# Mutating a nanobody against Cas5

The target is the type I-B CRISPR-associated protein Cas5 from Methanococcus, or possibly one domain of it.

Target sequence: MKSVVFSAKSEYGRFRKPYTTTSALTFLCIHPVAAKGLIGSLMGIDKSDLYEETKDLKIGIEVLGEINKDLQSVKLLSLKNGMFHFPSNIEFLRCPHYRFYVTWNENKLNELNDKLNVGEWEFTPYLGVSESIAKINHEGMSEVLKVNKADFVNTIIPTKNILPKINLNIKMYSDKIPVKNNSNREYIEYEKIVFAEKNPLYGEISSDDIYQVGGKNVYFF

Starting nanobody, numbered sequentially rather than by an antibody scheme: QVQLQESGGGLVQPGGSLRLSCAASGRTDSIGNMSWFRQAPGKEREFVATANLDRSDPFYADSVQGRFTVSRDNAKNTVYLQMNSLKPEDTAVYYCAILLDDDEDELEIYWGQGTQVTVSS

Backbone model:
Amino acid sequence: MKSVVFSAKSEYGRFRKPYTTTSALTFLCIHPVAAKGLIGSLMGIDKSDLYEETKDLKIGIEVLGEINKDLQSVKLLSLKNGMFHFPSNIEFLRCPHYRFYVTWNENKLNELNDKLNVGEWEFTPYLGVSESIAKINHEGMSEVLKVNKADFVNTIIPTKNILPKINLNIKMYSDKIPVKNNSNREYIEYEKIVFAEKNPLYGEISSDDIYQVGGKNVYFF
Amino acid sequence: QVQLQESGGGLVQPGGSLRLSCAASGRTDSIGNMSWFRQAPGKEREFVATANLDRSDPFYADSVQGRFTVSRDNAKNTVYLQMNSLKPEDTAVYYCAILLDDDEDELEIYWGQGTQVTVSS
């Protein structure tokens, strides 16, 4: 079994949290649903086909950049019938940078690898809704090897699958992110995940979904 | 807020034993990882042991493996460190540390005030 590996970065990214009214918040990193959308753009998959064509796609997400939230105030015009309230703050991620580990059916995986080699995209890639164009770098294709026991993971991982080792010199982050949507592009499943900033996350890992890809320990969503 | 209180430190002769306790109060339903660290005079704080939440195997630093045992009483939100066969090099301030299971954004390490352990004849 093989995985295609590529990285993406931009000046800004924004992974909008739904249902906010006073502040336009972002998830701390790209989530699996948005990552599948990015891959769909690289492959030229129409939004109406994305759900069905990516059902067997699995993704590992390594966070390569620091977590920097940039908060920008928006001044709104007053409304006739009272004070207009918000959003007054829009959160962006500054300099998001990710490595993706993709497994898929053999035909789709080979097509993705070929498109990454050529470097031409049918649809413009971006990291969320920030309008910053993503720079994509192909890193290659590697074997996927099952790992029976690992004491670290290089990707984001559900908190239920690891007891993190406290490390005094490394920042750790947690967020509740969408991991599945439906055919109407609605988020239907969320997962609380944890990761270390720019470092492997060490700890006691209890998951059957850890694999080694090119010397990295990857959790696939 | 969570508060940590260590106790059980003291003076003991080489080869002796001590049992440290760390009691947590406040957001105790959110307690995730609980660990012991220690800091000897003039040295950096170092890992000693991790008490797991519901997993079978606590983890120990090599220097204490086989001599120290960690356990946890979830009903009392208390973690224990049983220290046997103590050596002069175990002399340090021992700290309890936790990560909260329900924290978001940057995870913070919460520390107790520490308890002194001195191994000397």

Every structure and binding effect described here is a computational prediction, not a measurement.

## 1. I109K

The mutation I109K replaces an isoleucine in the binder's CDR3 that rests against target I166. Compared with the starting design, which is our template, the variant shows a large loss of predicted affinity. It has no reliable placement on the target, plausibly because a charged lysine is a poor partner for nonpolar I166. The template is unchanged.

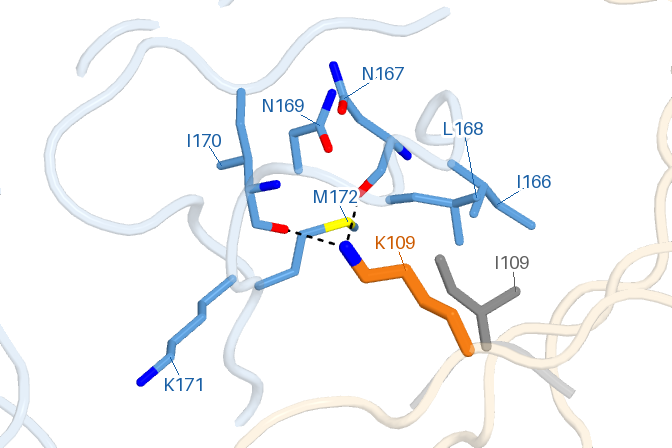
I109K is shown near target I166 to M172, with the old side chain gray, the new one orange and target residues blue. Throughout, dashed lines are the polar contacts of just the one model drawn; the description keeps to bonds found in a majority of the models.

## 2. F59M

F59, in the binder's CDR2, lies against target K165. If F59M is introduced, binding is predicted to weaken greatly. No dependable complex emerges, but a flat ring may suit this surface better than a flexible methionine does. F59 stays.

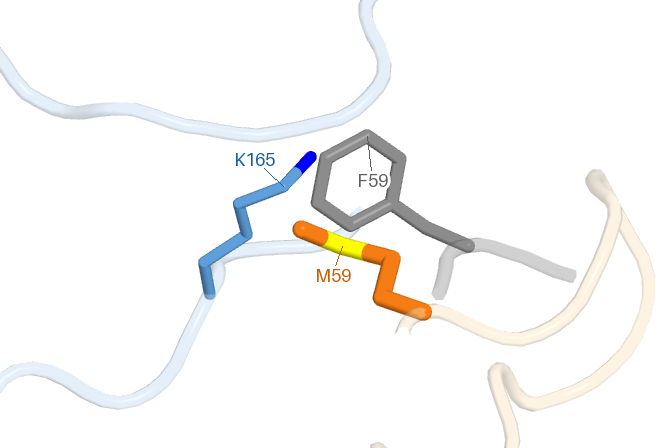
F59M is shown beside target K165.

## 3. R55H

Binder R55, also in CDR2, hydrogen-bonds to the backbone of target K160 and touches L163. The change is R55H, and the predicted outcome is a steep decline in binding. The variant's position is uncertain, so we can only infer that histidine lacks the reach or charge that arginine supplies. The mutation is dropped.

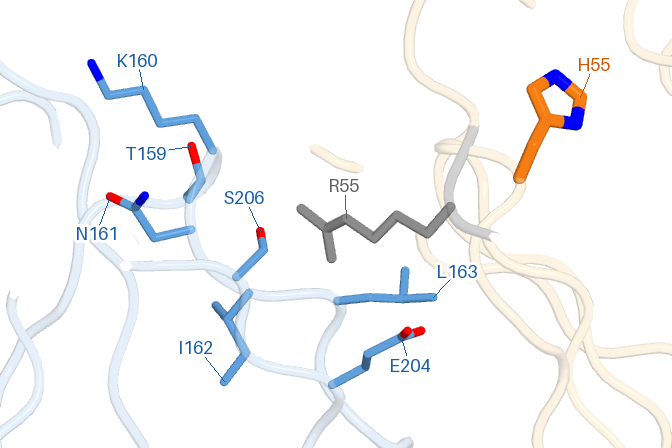
R55H is overlaid on the template's pose near target K160, L163 and E204.

## 4. S35D

S35D alters a CDR1 serine that only grazes target I166. The binder with S35D is predicted to outbind the template.

D35 now sits against I166 and hydrogen-bonds to its backbone. Aspartate probably helps by reaching a backbone NH that serine is too short to use: even a hydrophobic residue offers polar partners along its main chain. Elsewhere, binder D101 trades its backbone hydrogen bond to target K192 for a salt bridge and gains a hydrogen bond to target S174, which may also contribute. This variant becomes the template.

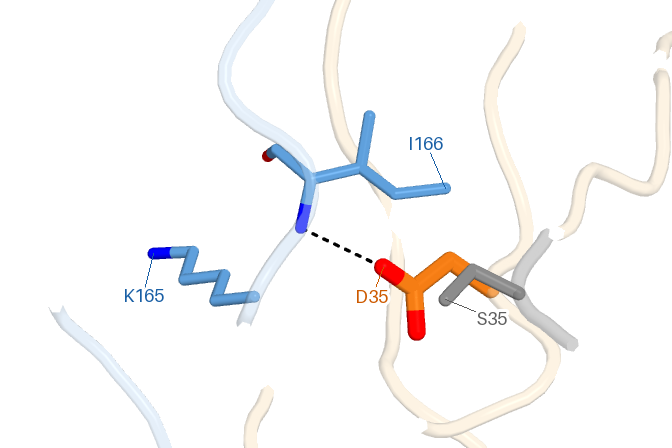
S35D is shown with target K165 and I166.

## 5. L99A

L99, in CDR3, nestles against target P164, I166 and M172. On this prediction, L99A would make binding much weaker. The variant finds no convincing fit, probably because alanine's methyl group is too small to cover this nonpolar patch. The template keeps L99.

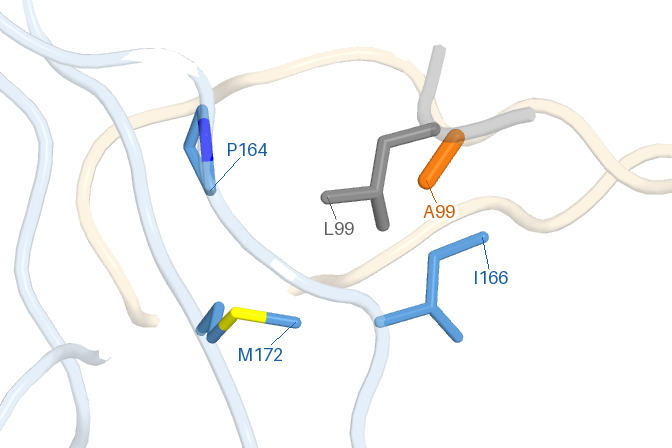
L99A is overlaid on the template's pose beside target P164, I166 and M172.

## 6. L107D

Binder L107, in CDR3, touches target M172 and Y173, and its backbone hydrogen-bonds to that of M172. Versus the template, the L107D variant is predicted to be by far the weaker binder.

Its binding geometry is unresolved. Aspartate could in principle make the same backbone bond, so the likelier problem is the side chain, which puts a charge where leucine covers hydrophobic parts of a target strand. L107 is retained.

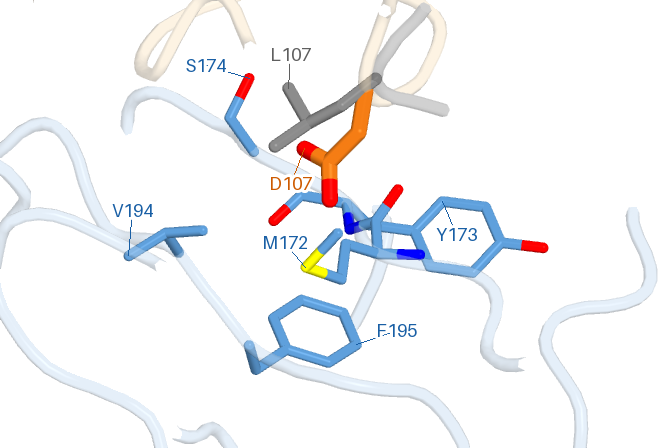
L107D is overlaid on the template's pose near target M172, Y173 and S174.

## 7. I31S

I31, in CDR1, leans on target V194. In comparison to the template, the binder carrying I31S shows a large loss of computed affinity. It cannot be placed with confidence, and small, polar serine presumably gives up useful hydrophobic contact. I31 stays.

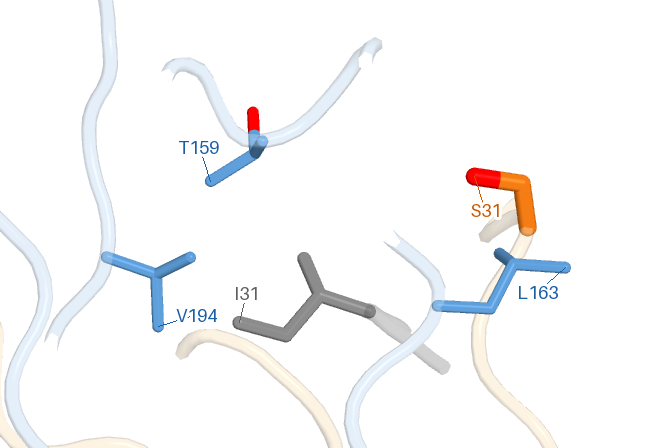
I31S is overlaid on the template's pose near target T159, L163 and V194.

## 8. R55Y

In the current template, binder R55 only brushes target K160, L163, E204 and S206. If R55Y is introduced, binding is expected to weaken sharply.

Yet Y55 settles against target L163, and binder D101 adds close contact with target K192, so the contacts do not explain the loss. Since histidine also fares badly, arginine's charge or flexibility may matter here. The template keeps R55.

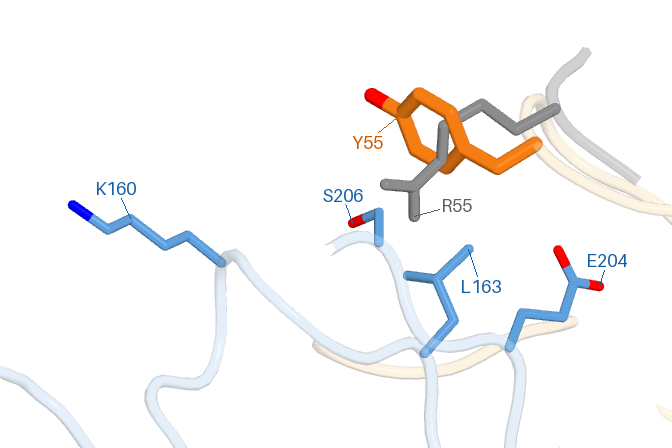
R55Y is shown with target K160, L163, E204 and S206.

## 9. L99M

The mutation L99M changes the binder leucine that touches target P164, I166 and M172. The computed outcome is a large decline in binding.

M99 reaches the same residues, and binder I31 gains contact with target T159, so no lost partner accounts for the result. Taken with L99A, it suggests that the patch favors leucine's size and branched shape, beyond hydrophobicity alone. L99 remains.

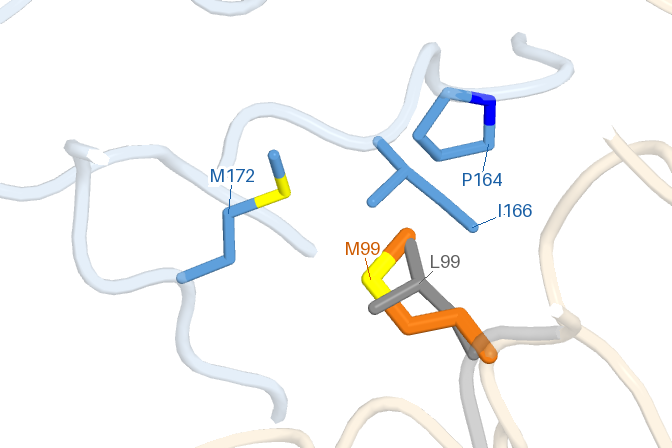
L99M is shown against target P164, I166 and M172.

## 10. P58T

P58T replaces a CDR2 proline that makes no lasting contact with the target. The binder with P58T outbinds the template in the prediction.

T58 meets target D151, while its neighbor F59 gains contacts with target D151 and G203. Removing proline's backbone constraint may let the loop settle closer, though threonine's own contact could also help. The template now carries S35D/P58T.

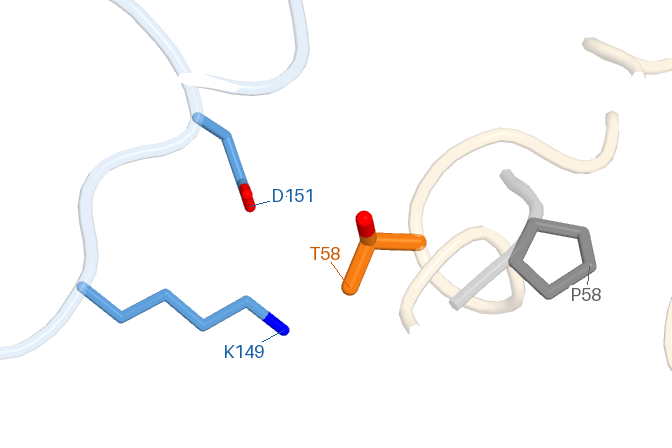
P58T is shown near target K149 and D151, with the previous binder overlaid on the new pose.

## 11. F59M

Binder F59 now touches target D151, K165 and G203. On this prediction, F59M would make binding weaker.

M59 keeps the contact with K165 but loses the others. The penalty is milder than in the starting design, but both results suggest that the broad aromatic ring covers this surface better. The mutation is not kept.

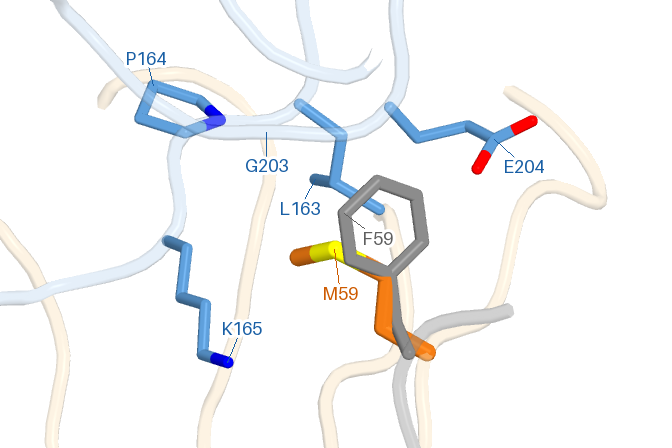
F59M is shown near target K165 and G203, with the previous binder overlaid on the new pose.

## 12. L99A

In the S35D/P58T template, binder L99 rests on target I166 and M172. Versus that template, the L99A variant is expected to be a much weaker binder. Again no reliable complex forms in the model, suggesting that the added CDR2 contacts cannot offset the missing hydrophobic bulk. L99 is kept.

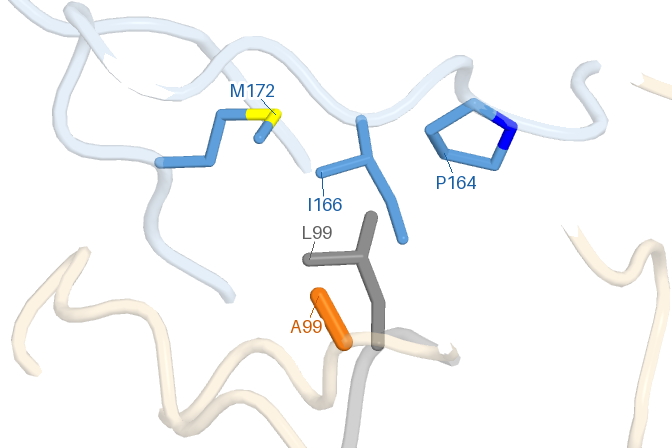
L99A is overlaid on the S35D/P58T template's pose beside target P164, I166 and M172.

## 13. G32N

G32, in CDR1, makes only glancing contact with target L163 and P164. In comparison to the template, the binder carrying G32N shows a gain in predicted affinity.

N32 lies against P164 and hydrogen-bonds to its backbone, while binder N33 loses contact with target L163. Asparagine's amide can donate a hydrogen bond to proline's carbonyl, and the new interactions apparently outweigh the lost one. G32N joins the template.

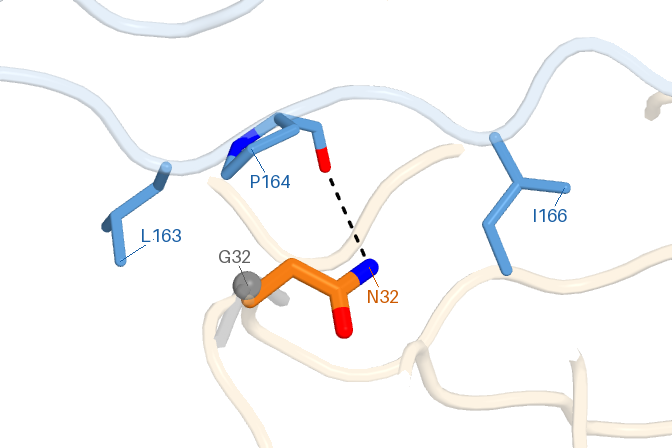
G32N is shown with target L163, P164 and I166.

## 14. I109K

Binder I109 still sits against target I166. If I109K is introduced into this template, modelled binding weakens greatly. As before, the variant has no trustworthy placement, consistent with a charge being unwelcome beside this nonpolar residue. I109 stays.

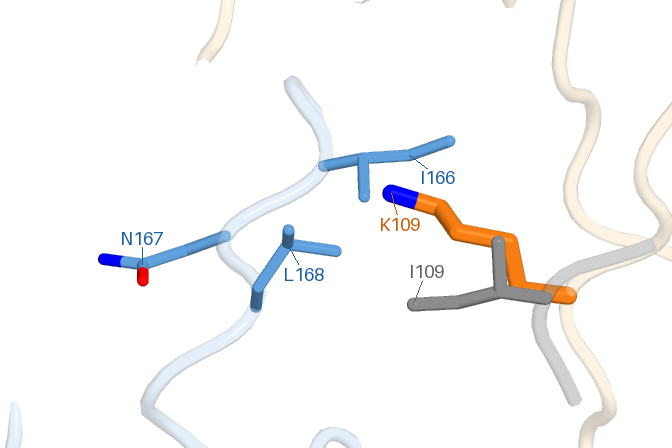
I109K is overlaid on the template's pose near target I166, N167 and L168.

## The resulting design

The best design overall carries G32N/S35D/P58T. It is predicted to bind far better than the starting nanobody, and its interface is modelled with confidence.

Final sequence: QVQLQESGGGLVQPGGSLRLSCAASGRTDSINNMDWFRQAPGKEREFVATANLDRSDTFYADSVQGRFTVSRDNAKNTVYLQMNSLKPEDTAVYYCAILLDDDEDELEIYWGQGTQVTVSS

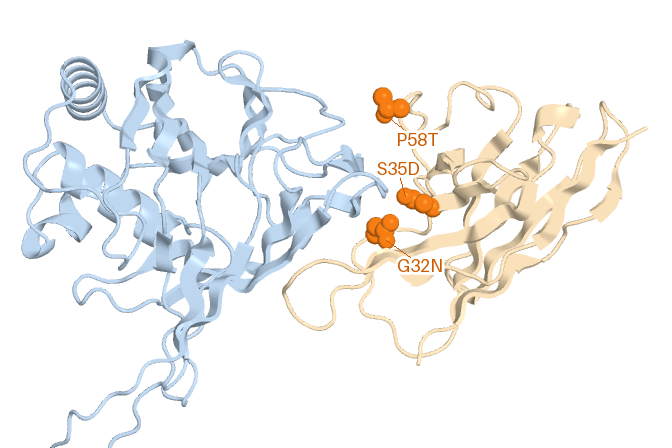
The whole final complex shows the target in pale blue, the binder in pale orange and the G32N/S35D/P58T side chains as orange spheres.

## What this target wants from a binder

The predictions favor well-fitted hydrophobic side chains over target P164, I166, M172 and Y173. On the binder, that means leucine at 99 and 107 and isoleucine at 31 and 109. Framework F37 and W111 extend this cover to target L168, though neither is tested by mutation.

Beside that patch, the predictions favor polar side chains that reach the target's backbone: binder N32 for P164 and binder D35 for I166. In CDR2, they prefer threonine to proline at 58, phenylalanine to methionine at 59, and arginine to histidine or tyrosine at 55, although arginine's role is unclear.

CDR3 also supplies salt bridges, from D101 to target K192 and from D105 to target K69, and pairs its backbone with target M172 and S174. These look worth preserving, but no variant isolates their contribution.

The changes to avoid, on these predictions, are adding charge at binder 107 or 109, shrinking 31 or 99, and treating methionine as a substitute for L99 or F59.